User: The target is a thioesterase family protein.

Target sequence: MSRVKLEEQPTYEFSHTVTVRVTDLNYGNHLANDAVVGLISEARVHLLRTLGLSELNLGDGQTGIILGDLVVNFKAEGFLFDVLHIDCHIGDISRKSFRIFYRLSKDAQLVALAETGIITFNYADRQTVSIPNTFLQALNNYQNS

Starting minibinder: MRRFTIEAEVYPDEDSNDYTLVIRFRGFVPQFQDDAMRALLRAFRNAPTDDRALRLTVTRRDR

Here is the predicted structure of the unmutated complex.
Amino acid sequence: MSRVKLEEQPTYEFSHTVTVRVTDLNYGNHLANDAVVGLISEARVHLLRTLGLSELNLGDGQTGIILGDLVVNFKAEGFLFDVLHIDCHIGDISRKSFRIFYRLSKDAQLVALAETGIITFNYADRQTVSIPNTFLQALNNYQNS
Amino acid sequence: MRRFTIEAEVYPDEDSNDYTLVIRFRGFVPQFQDDAMRALLRAFRNAPTDDRALRLTVTRRDR
Repeated sequence: MSRVKLEEQPTYEFSHTVTVRVTDLNYGNHLANDAVVGLISEARVHLLRTLGLSELNLGDGQTGIILGDLVVNFKAEGFLFDVLHIDCHIGDISRKSFRIFYRLSKDAQLVALAETGIITFNYADRQTVSIPNTFLQALNNYQNS
Repeated sequence: MRRFTIEAEVYPDEDSNDYTLVIRFRGFVPQFQDDAMRALLRAFRNAPTDDRALRLTVTRRDR
């Protein structure tokens, strides 16, 4: 498997803030890797909510999302009560997929970079489908307002 | 018989103390994707303890 290098994006149009909780720590008292993946998922839910959408409904009542891949590059340790800023960008938009780019930071220190490959999916039909126009319109309106 | 596969890998970066987790999903339906990811993440809760990559594969056979 080829090694993946993640880079910061030029812009992040979404922002979410969380405080590291005791249940996010591993027994070494650092922010655990699985907790970071959970925080990425939370940020994604908030990103969609900002667009008036959800993971199960991209605005057409029929189309949700599934993951194709997840990549996290861990750069610095997180600690209890750290205030993490989770910045997100939506890019690499294709007919049935897009990527979300994540930047986790504290006090201007980079903690992690991540990407999720998102595939648009009809849960009732169990099929990948085209990104619905309702999603594209919501995203375009948000990015241009 | 259909196969549903998750592949996961954790490896240290070449130029730093950073490390990278990669998860790729093949053929999964949403329900099993979540359960399988939770199982894999328990194996990767902490930073790698050496410079070797850890690779895990989960395969579910569909009838």

Model: Every structure here, like every gain, loss or neutral effect, is estimated by computation rather than measured.

User: What does p.Leu21Ser/p.Ile23Thr/p.Arg24Ser do to the binder?

Model: It is predicted to weaken binding greatly, so the starting design remains the baseline. Binder Leu21 and Ile23, on the second strand, pair backbone to backbone with target Val72 and Leu70, while Arg24 only grazes the target. The mutant adopts a different pose, with no steady contact from these positions. Small polar side chains may support that strand pairing poorly.

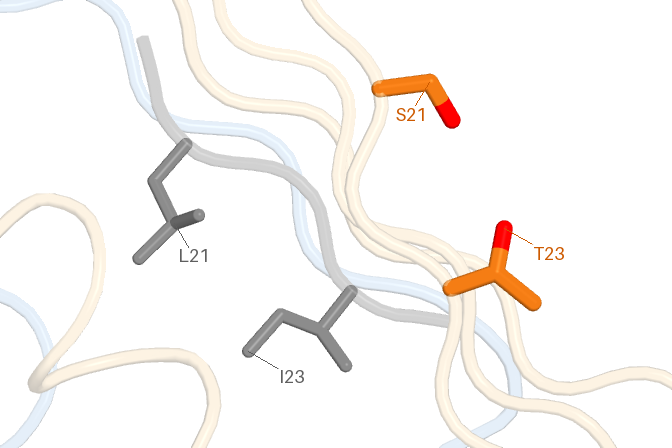
p.Leu21Ser/p.Ile23Thr with the old binder overlaid on the new pose, old side chains gray and new ones orange; target residues, blue in other close-ups, are too distant to appear. Dashes in these pictures mark polar contacts in a single prediction; the text follows the consensus of the predictions, so the two can differ.

User: What about p.Asn46Asp/p.Ala47Pro?

Model: Predicted binding is essentially unchanged, and the baseline stays. In the loop after the binder's helix, Asp46 keeps the hydrogen bonds that the similarly shaped asparagine makes to target Asn26 and Asn33. Binder position 47 hardly reaches the target as either alanine or proline.

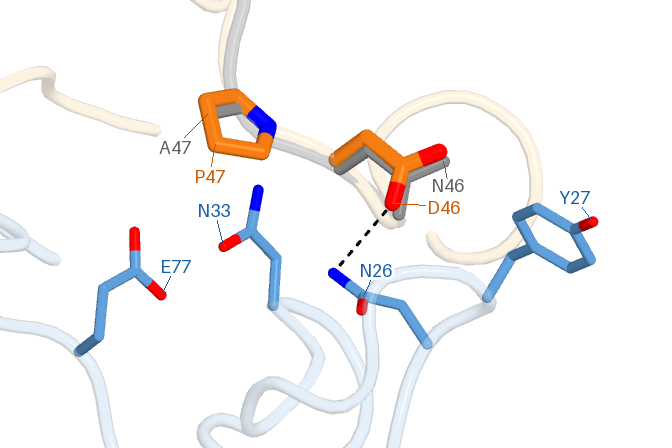
p.Asn46Asp/p.Ala47Pro beside target Asn26, Tyr27, Asn33 and Glu77.

User: And p.Tyr19Leu/p.Leu21Gln/p.Ile23Tyr?

Model: This is a large predicted loss. The original residues pair with the target strand at Phe74, Val72 and Leu70, and binder Tyr19 also hydrogen-bonds to target Asn33. The binder shifts pose and these contacts vanish, though no single change can be blamed.

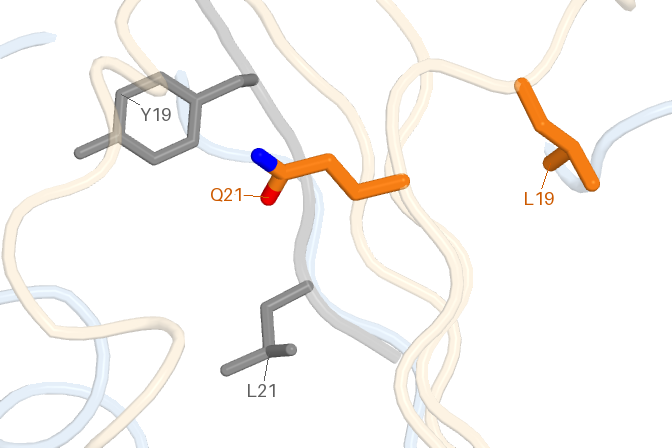
p.Tyr19Leu/p.Leu21Gln with the old binder overlaid on the new pose and no target residue near enough to draw.

User: How does p.Asp18Val/p.Asn46Asp fare?

Model: It is predicted to impair binding. Binder loop residue Asp18 forms a salt bridge with target Lys75; valine touches Lys75 and Phe74 but offers no charge. Binder Asp46 still bonds to target Asn26. Since p.Asn46Asp also appears in a neutral mutant, the missing salt bridge is the likelier cause.

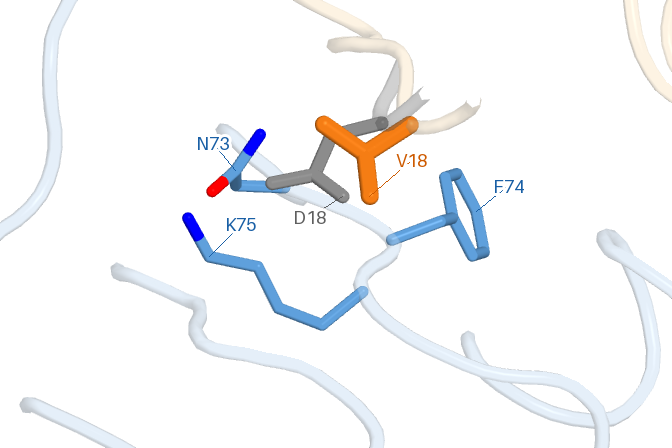
p.Asp18Val beside target Asn73, Phe74 and Lys75.

User: What happens with p.Asp18Asn/p.Tyr19Asp/p.Arg45Lys?

Model: Binding is predicted to weaken. Binder Asn18 trades the salt bridge with target Lys75 for a hydrogen bond to its backbone. Asp19 stays paired with target Phe74 but lacks the tyrosine's packing and its bond to target Asn33. Lys45 touches target Asp34 without arginine's salt bridge. A new salt bridge from binder Asp15 to target Lys5 apparently cannot compensate.

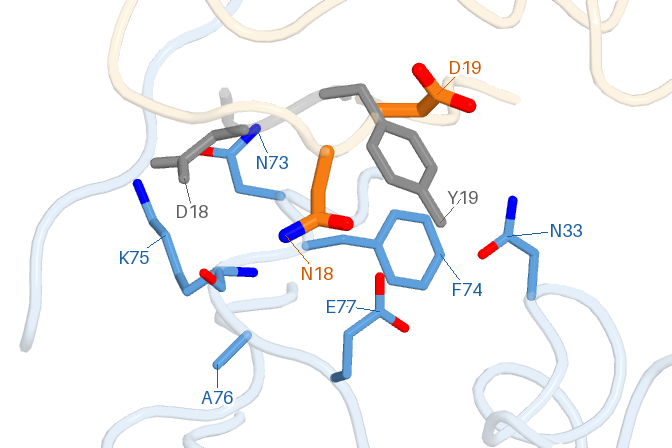
p.Asp18Asn/p.Tyr19Asp near target Asn33, Asn73, Phe74 and Lys75.

User: And p.Tyr11Phe/p.Tyr19Arg/p.Pro30Ile?

Model: The predicted loss is large. In the baseline, binder Tyr11 hydrogen-bonds to the backbone of target Val4, Tyr19 rests against target Asn33 and Phe74, and Pro30 meets target Ile66, Phe121 and Tyr123. The mutant cannot be placed reliably, so its contacts cannot tell us which change matters.

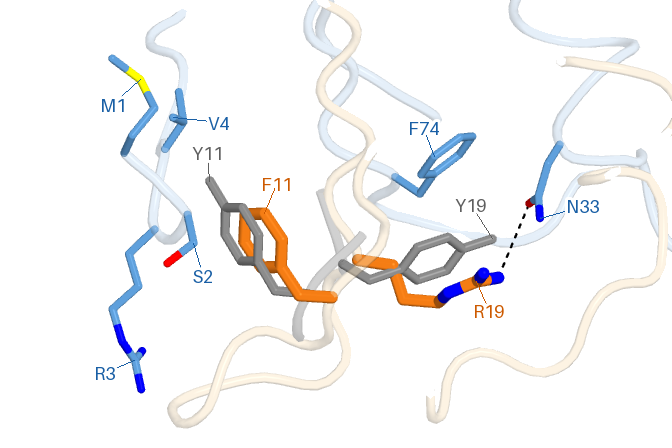
p.Tyr11Phe/p.Tyr19Arg with target Arg3, Val4, Asn33 and Phe74.

User: What does p.Asp13Asn/p.Leu21Tyr/p.Val22His do?

Model: It is predicted to impair binding severely. Binder Asp13 originally bonds to target Asn73, while Leu21 and Val22 lie along target Val72 and Val71. No dependable pose emerges for the mutant. Bulky rings might crowd the paired strands, but that is conjecture.

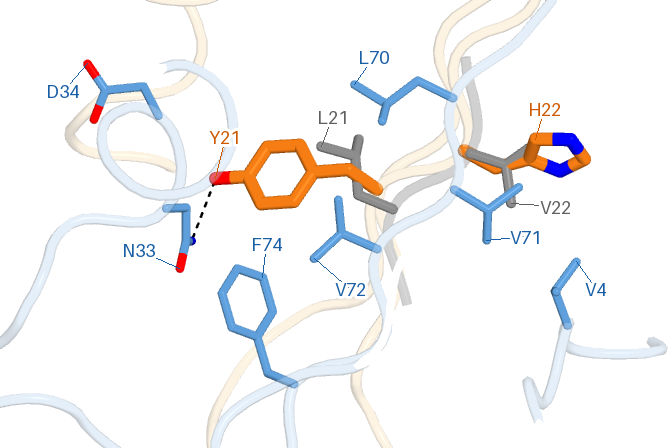
p.Leu21Tyr/p.Val22His with target Leu70, Val71, Val72 and Phe74.

User: How about p.Glu14Leu/p.Phe28Val?

Model: The predicted effect is neutral, and neither change is kept. Binder loop residues Glu14 and Phe28 only brush target Arg3 and Ile66, respectively, and their replacements make no lasting contact. There seems to be little to lose at either position in this baseline.

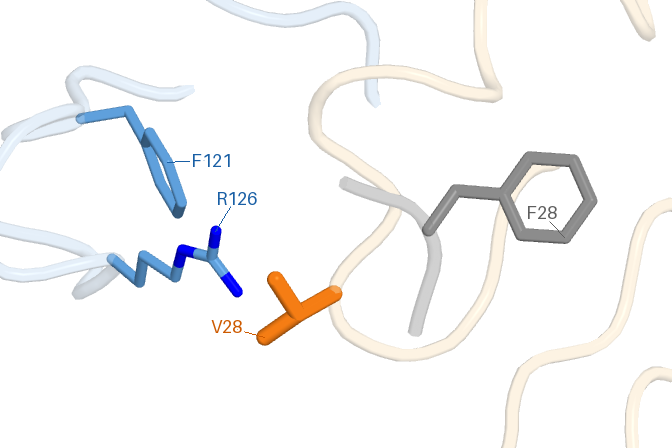
p.Phe28Val near target Phe121 and Arg126.

User: And p.Glu9Arg/p.Val22Ala/p.Asn46Asp?

Model: This mutant is predicted to improve binding and becomes the baseline. On the binder's first strand, Arg9 gains a hydrogen bond to the backbone of target Met1, despite lying near the like-charged target Arg3. Ala22 touches target Met1 as well as Val71, whereas Asp46 loses the asparagine's hydrogen bonds. The binder's helix gains packing against target Val37 and Leu70, and its second strand loses some packing. The credit cannot be divided among the changes.

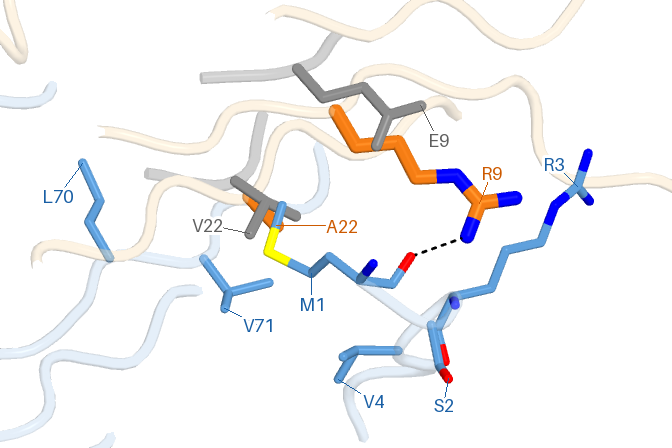
p.Glu9Arg/p.Val22Ala beside target Met1, Arg3 and Val71.

User: What comes of p.Pro30Ile/p.Asp51Gln?

Model: A large predicted loss. In the baseline's loops, Pro30 sits against target Ile66 and Tyr123, and Asp51 forms a salt bridge with target Arg3, which glutamine cannot make. The mutant's placement is too uncertain to interpret. Both mutants carrying p.Pro30Ile behave this way, which casts suspicion on that change without isolating it.

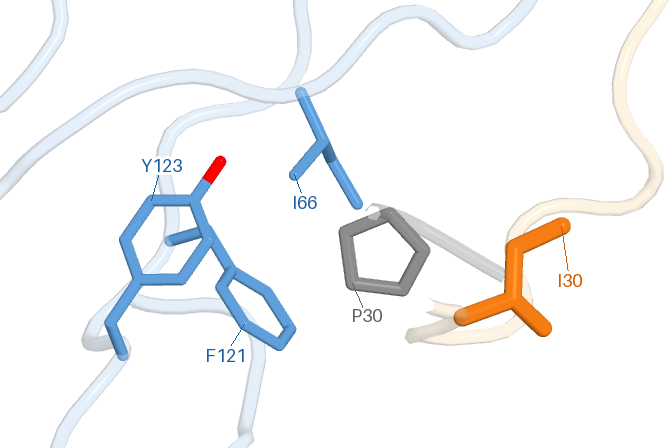
p.Pro30Ile overlaid on the earlier design's pose, with target Ile66, Phe121 and Tyr123.

User: What about p.Arg38Thr/p.Phe44Lys?

Model: These helix changes are predicted to weaken binding sharply. Binder Thr38 loses arginine's contact with target Val37, and Lys44 loses the backbone hydrogen bond to target Asn33. Binder Tyr19 also stops bonding to that asparagine. Because Phe44 bonds through its backbone, its ring may matter indirectly, by holding the helix in place.

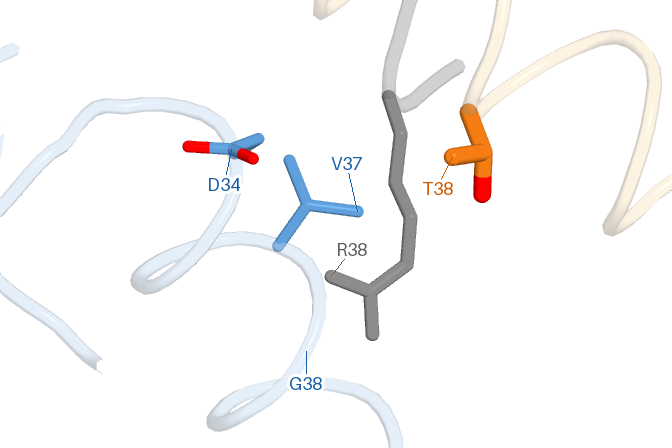
p.Arg38Thr near target Asp34, Val37 and Gly38.

User: And p.Leu41Tyr/p.Asp46Glu?

Model: Predicted binding holds about level, so the baseline stands. On the binder's helix, Tyr41 keeps leucine's contacts with target Asn33, Asp34, Val37 and Phe74 and adds hydrogen bonds to the backbones of target Leu70 and Val72. Glu46 makes no steady contact, and binder Arg45 loses its backbone bond to target Asn33. The gains and losses may cancel.

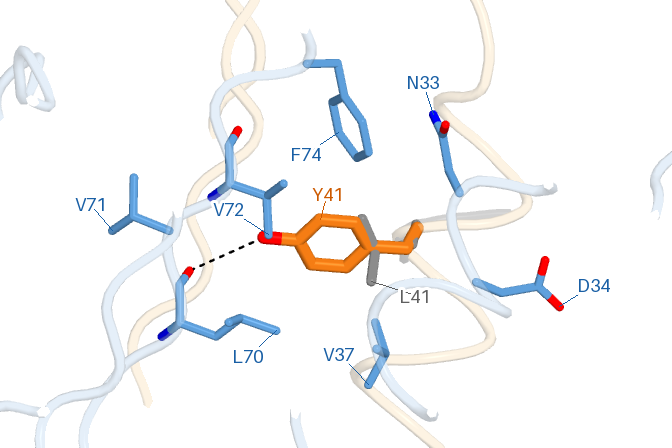
p.Leu41Tyr among target Asn33, Val37, Leu70, Val72 and Phe74.

User: How does p.Glu7Gln/p.Tyr19Leu/p.Ile23Val fare?

Model: It is predicted to impair binding. Binder Leu19 preserves the backbone bonds but loses tyrosine's hydrogen bond to target Asn33 and its packing against target Phe74. Val23 still pairs with target Leu70, and position 7 stays marginal. That points to the tyrosine side chain, although the binder's helix also loses contacts.

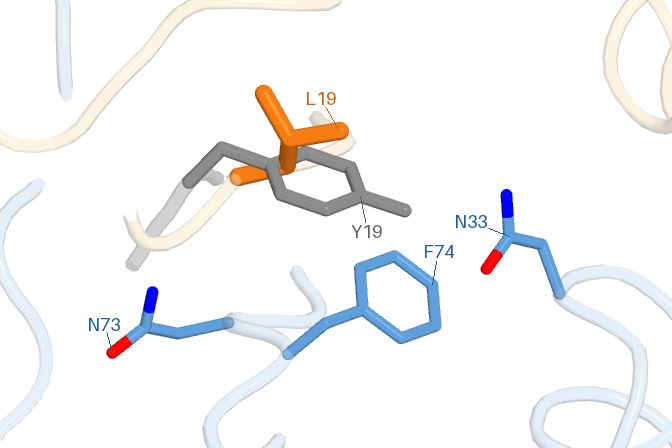
p.Tyr19Leu beside target Asn33, Asn73 and Phe74.

User: What does p.Glu7Gln/p.Phe28Gln do?

Model: No real difference is predicted, and it is not carried forward. Binder Gln7 settles against target Met1 as Ala22 loses that contact. Gln28 still touches target Phe121 and exchanges the ring's contact with target Arg126 for a hydrogen bond to target Thr128, apparently an even trade.

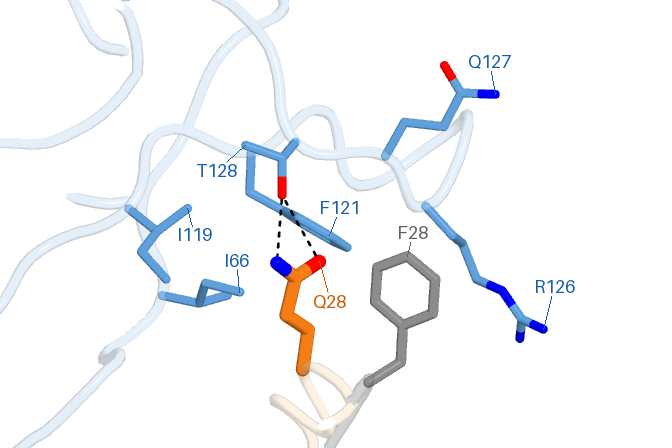
p.Phe28Gln near target Phe121, Arg126 and Thr128.

User: And p.Leu21Met/p.Arg24Ile/p.Arg38Tyr?

Model: The prediction is neutral, leaving the baseline in place. Binder Met21 keeps the strand pairing and reaches target Phe74, Ile24 meets target Met1, and Tyr38 bonds to the backbone of target Gly38. Against that, binder Met37 loses contact with target Leu67 and Leu70. A flexible hydrophobic side chain thus seems acceptable at binder position 21.

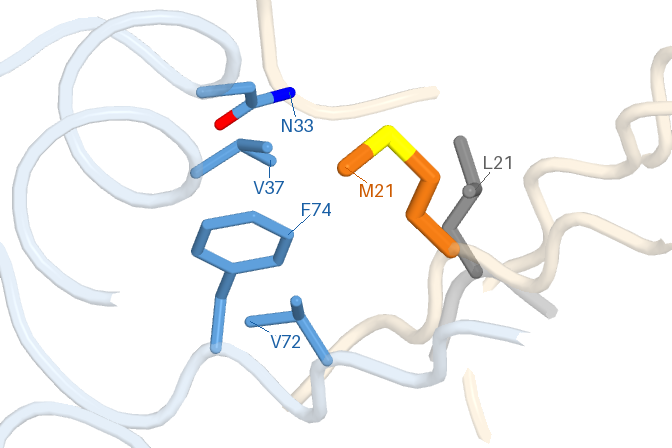
p.Leu21Met beside target Asn33, Val37, Val72 and Phe74.

User: What about p.Phe25Ile/p.Arg38Lys?

Model: This is a predicted gain, and both changes enter the baseline. Binder Ile25 keeps the backbone pairing with target Gly68 and adds packing against target Leu67, while Lys38 gives up arginine's contact with target Val37. Binder Tyr19 and Ile23 regain packing with target Asn33 and Leu70. Branched isoleucine favors strands and may seat this one better, though its effect is not isolated.

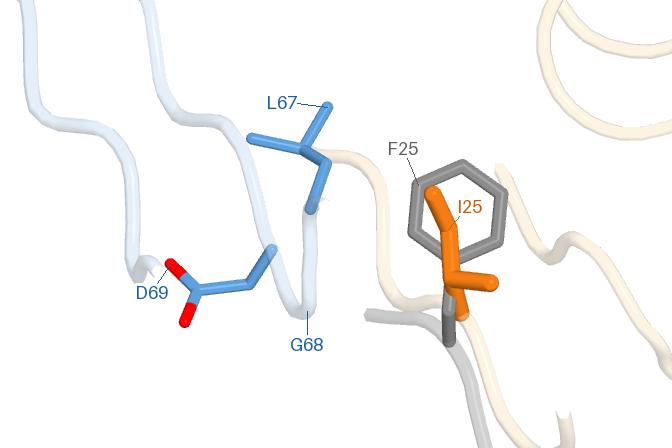
p.Phe25Ile beside target Leu67, Gly68 and Asp69.

User: What happens with p.Val10Leu/p.Pro30Leu?

Model: The pair is predicted to strengthen binding and is carried forward. Binder Pro30 has no stable contact in this baseline, whereas Leu30 lies against target Phe121; Leu10 merely skims target Asn33. Binder Phe32 also gains contact with target Arg44 and Glu55. Leucine may fit this loop better than isoleucine, which branches nearer the backbone, but those mutants differ elsewhere too.

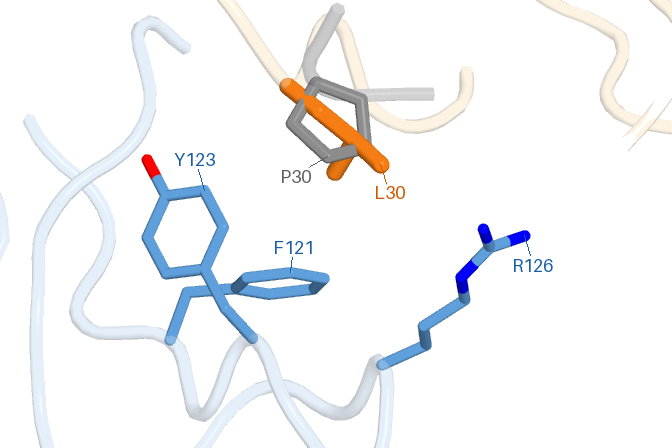
p.Pro30Leu near target Phe121, Tyr123 and Arg126.

User: And p.Tyr11Asp/p.Tyr19Glu/p.Phe32Tyr?

Model: Binding is predicted to weaken greatly, so the baseline stays. In an altered pose, binder Asp11 still bonds to target Val4 but loses the ring's packing against target Arg3. Glu19 loses hold of target Asn33, Asn73 and Phe74, and Tyr32 leaves the target patch formed by Arg44, Glu55 and Ile65 to Leu67. Acids are probably poor substitutes for these tyrosines, though the added hydroxyl at binder position 32 may contribute.

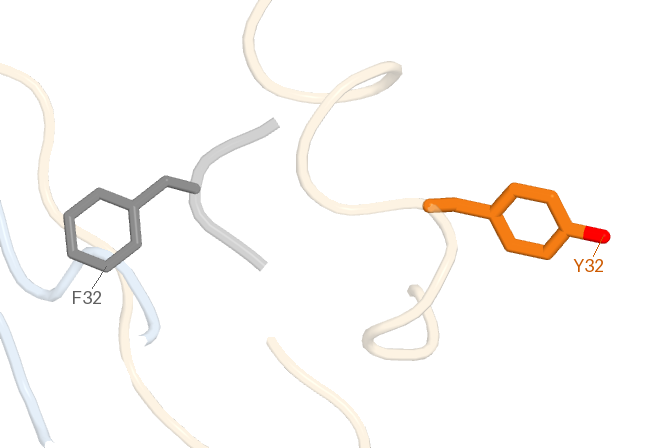
p.Phe32Tyr with the old binder overlaid on the new pose and no target residue near enough to draw.

User: Which design is best overall?

Model: The one carrying p.Glu9Arg/p.Val10Leu/p.Val22Ala/p.Phe25Ile/p.Pro30Leu/p.Arg38Lys/p.Asn46Asp. It shows a large predicted gain over the start, and its interface is modelled with confidence.

Final sequence: MRRFTIEARLYPDEDSNDYTLAIRIRGFVLQFQDDAMKALLRAFRDAPTDDRALRLTVTRRDR

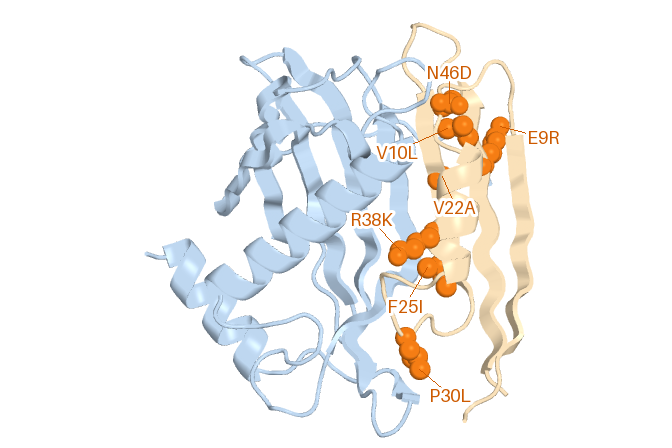
The whole final complex, with the target pale blue, the binder pale orange and side chains that differ from the start as orange spheres.

User: What does this target want from a binder?

Model: The predictions favor a binder strand whose positions 19, 21, 23 and 25 pair with target Phe74, Val72, Leu70 and Gly68. Tyrosine suits 19, where it both packs and hydrogen-bonds to target Asn33. The others suit aliphatic side chains: leucine or methionine at 21, and isoleucine at 23 and 25.

Around that strand, they favor hydrophobic binder residues: Leu30 against target Phe121, Phe32 against target Ile65 to Leu67, and Leu41 against target Val37. Binder Tyr11 holds target Arg3 and Val4, while an acid at 18 and arginine at 45 form salt bridges with target Lys75 and Asp34.

They argue against replacing binder Tyr19, removing the charge at 18, or putting polar or bulky aromatic residues at 21 to 23. Isoleucine at 30 and the pair p.Arg38Thr/p.Phe44Lys are also best avoided, although all these warnings rest on combined changes. Extra hydrogen bonds from binder positions 28, 38 or 41 bring no predicted gain in mutants that lose contacts elsewhere.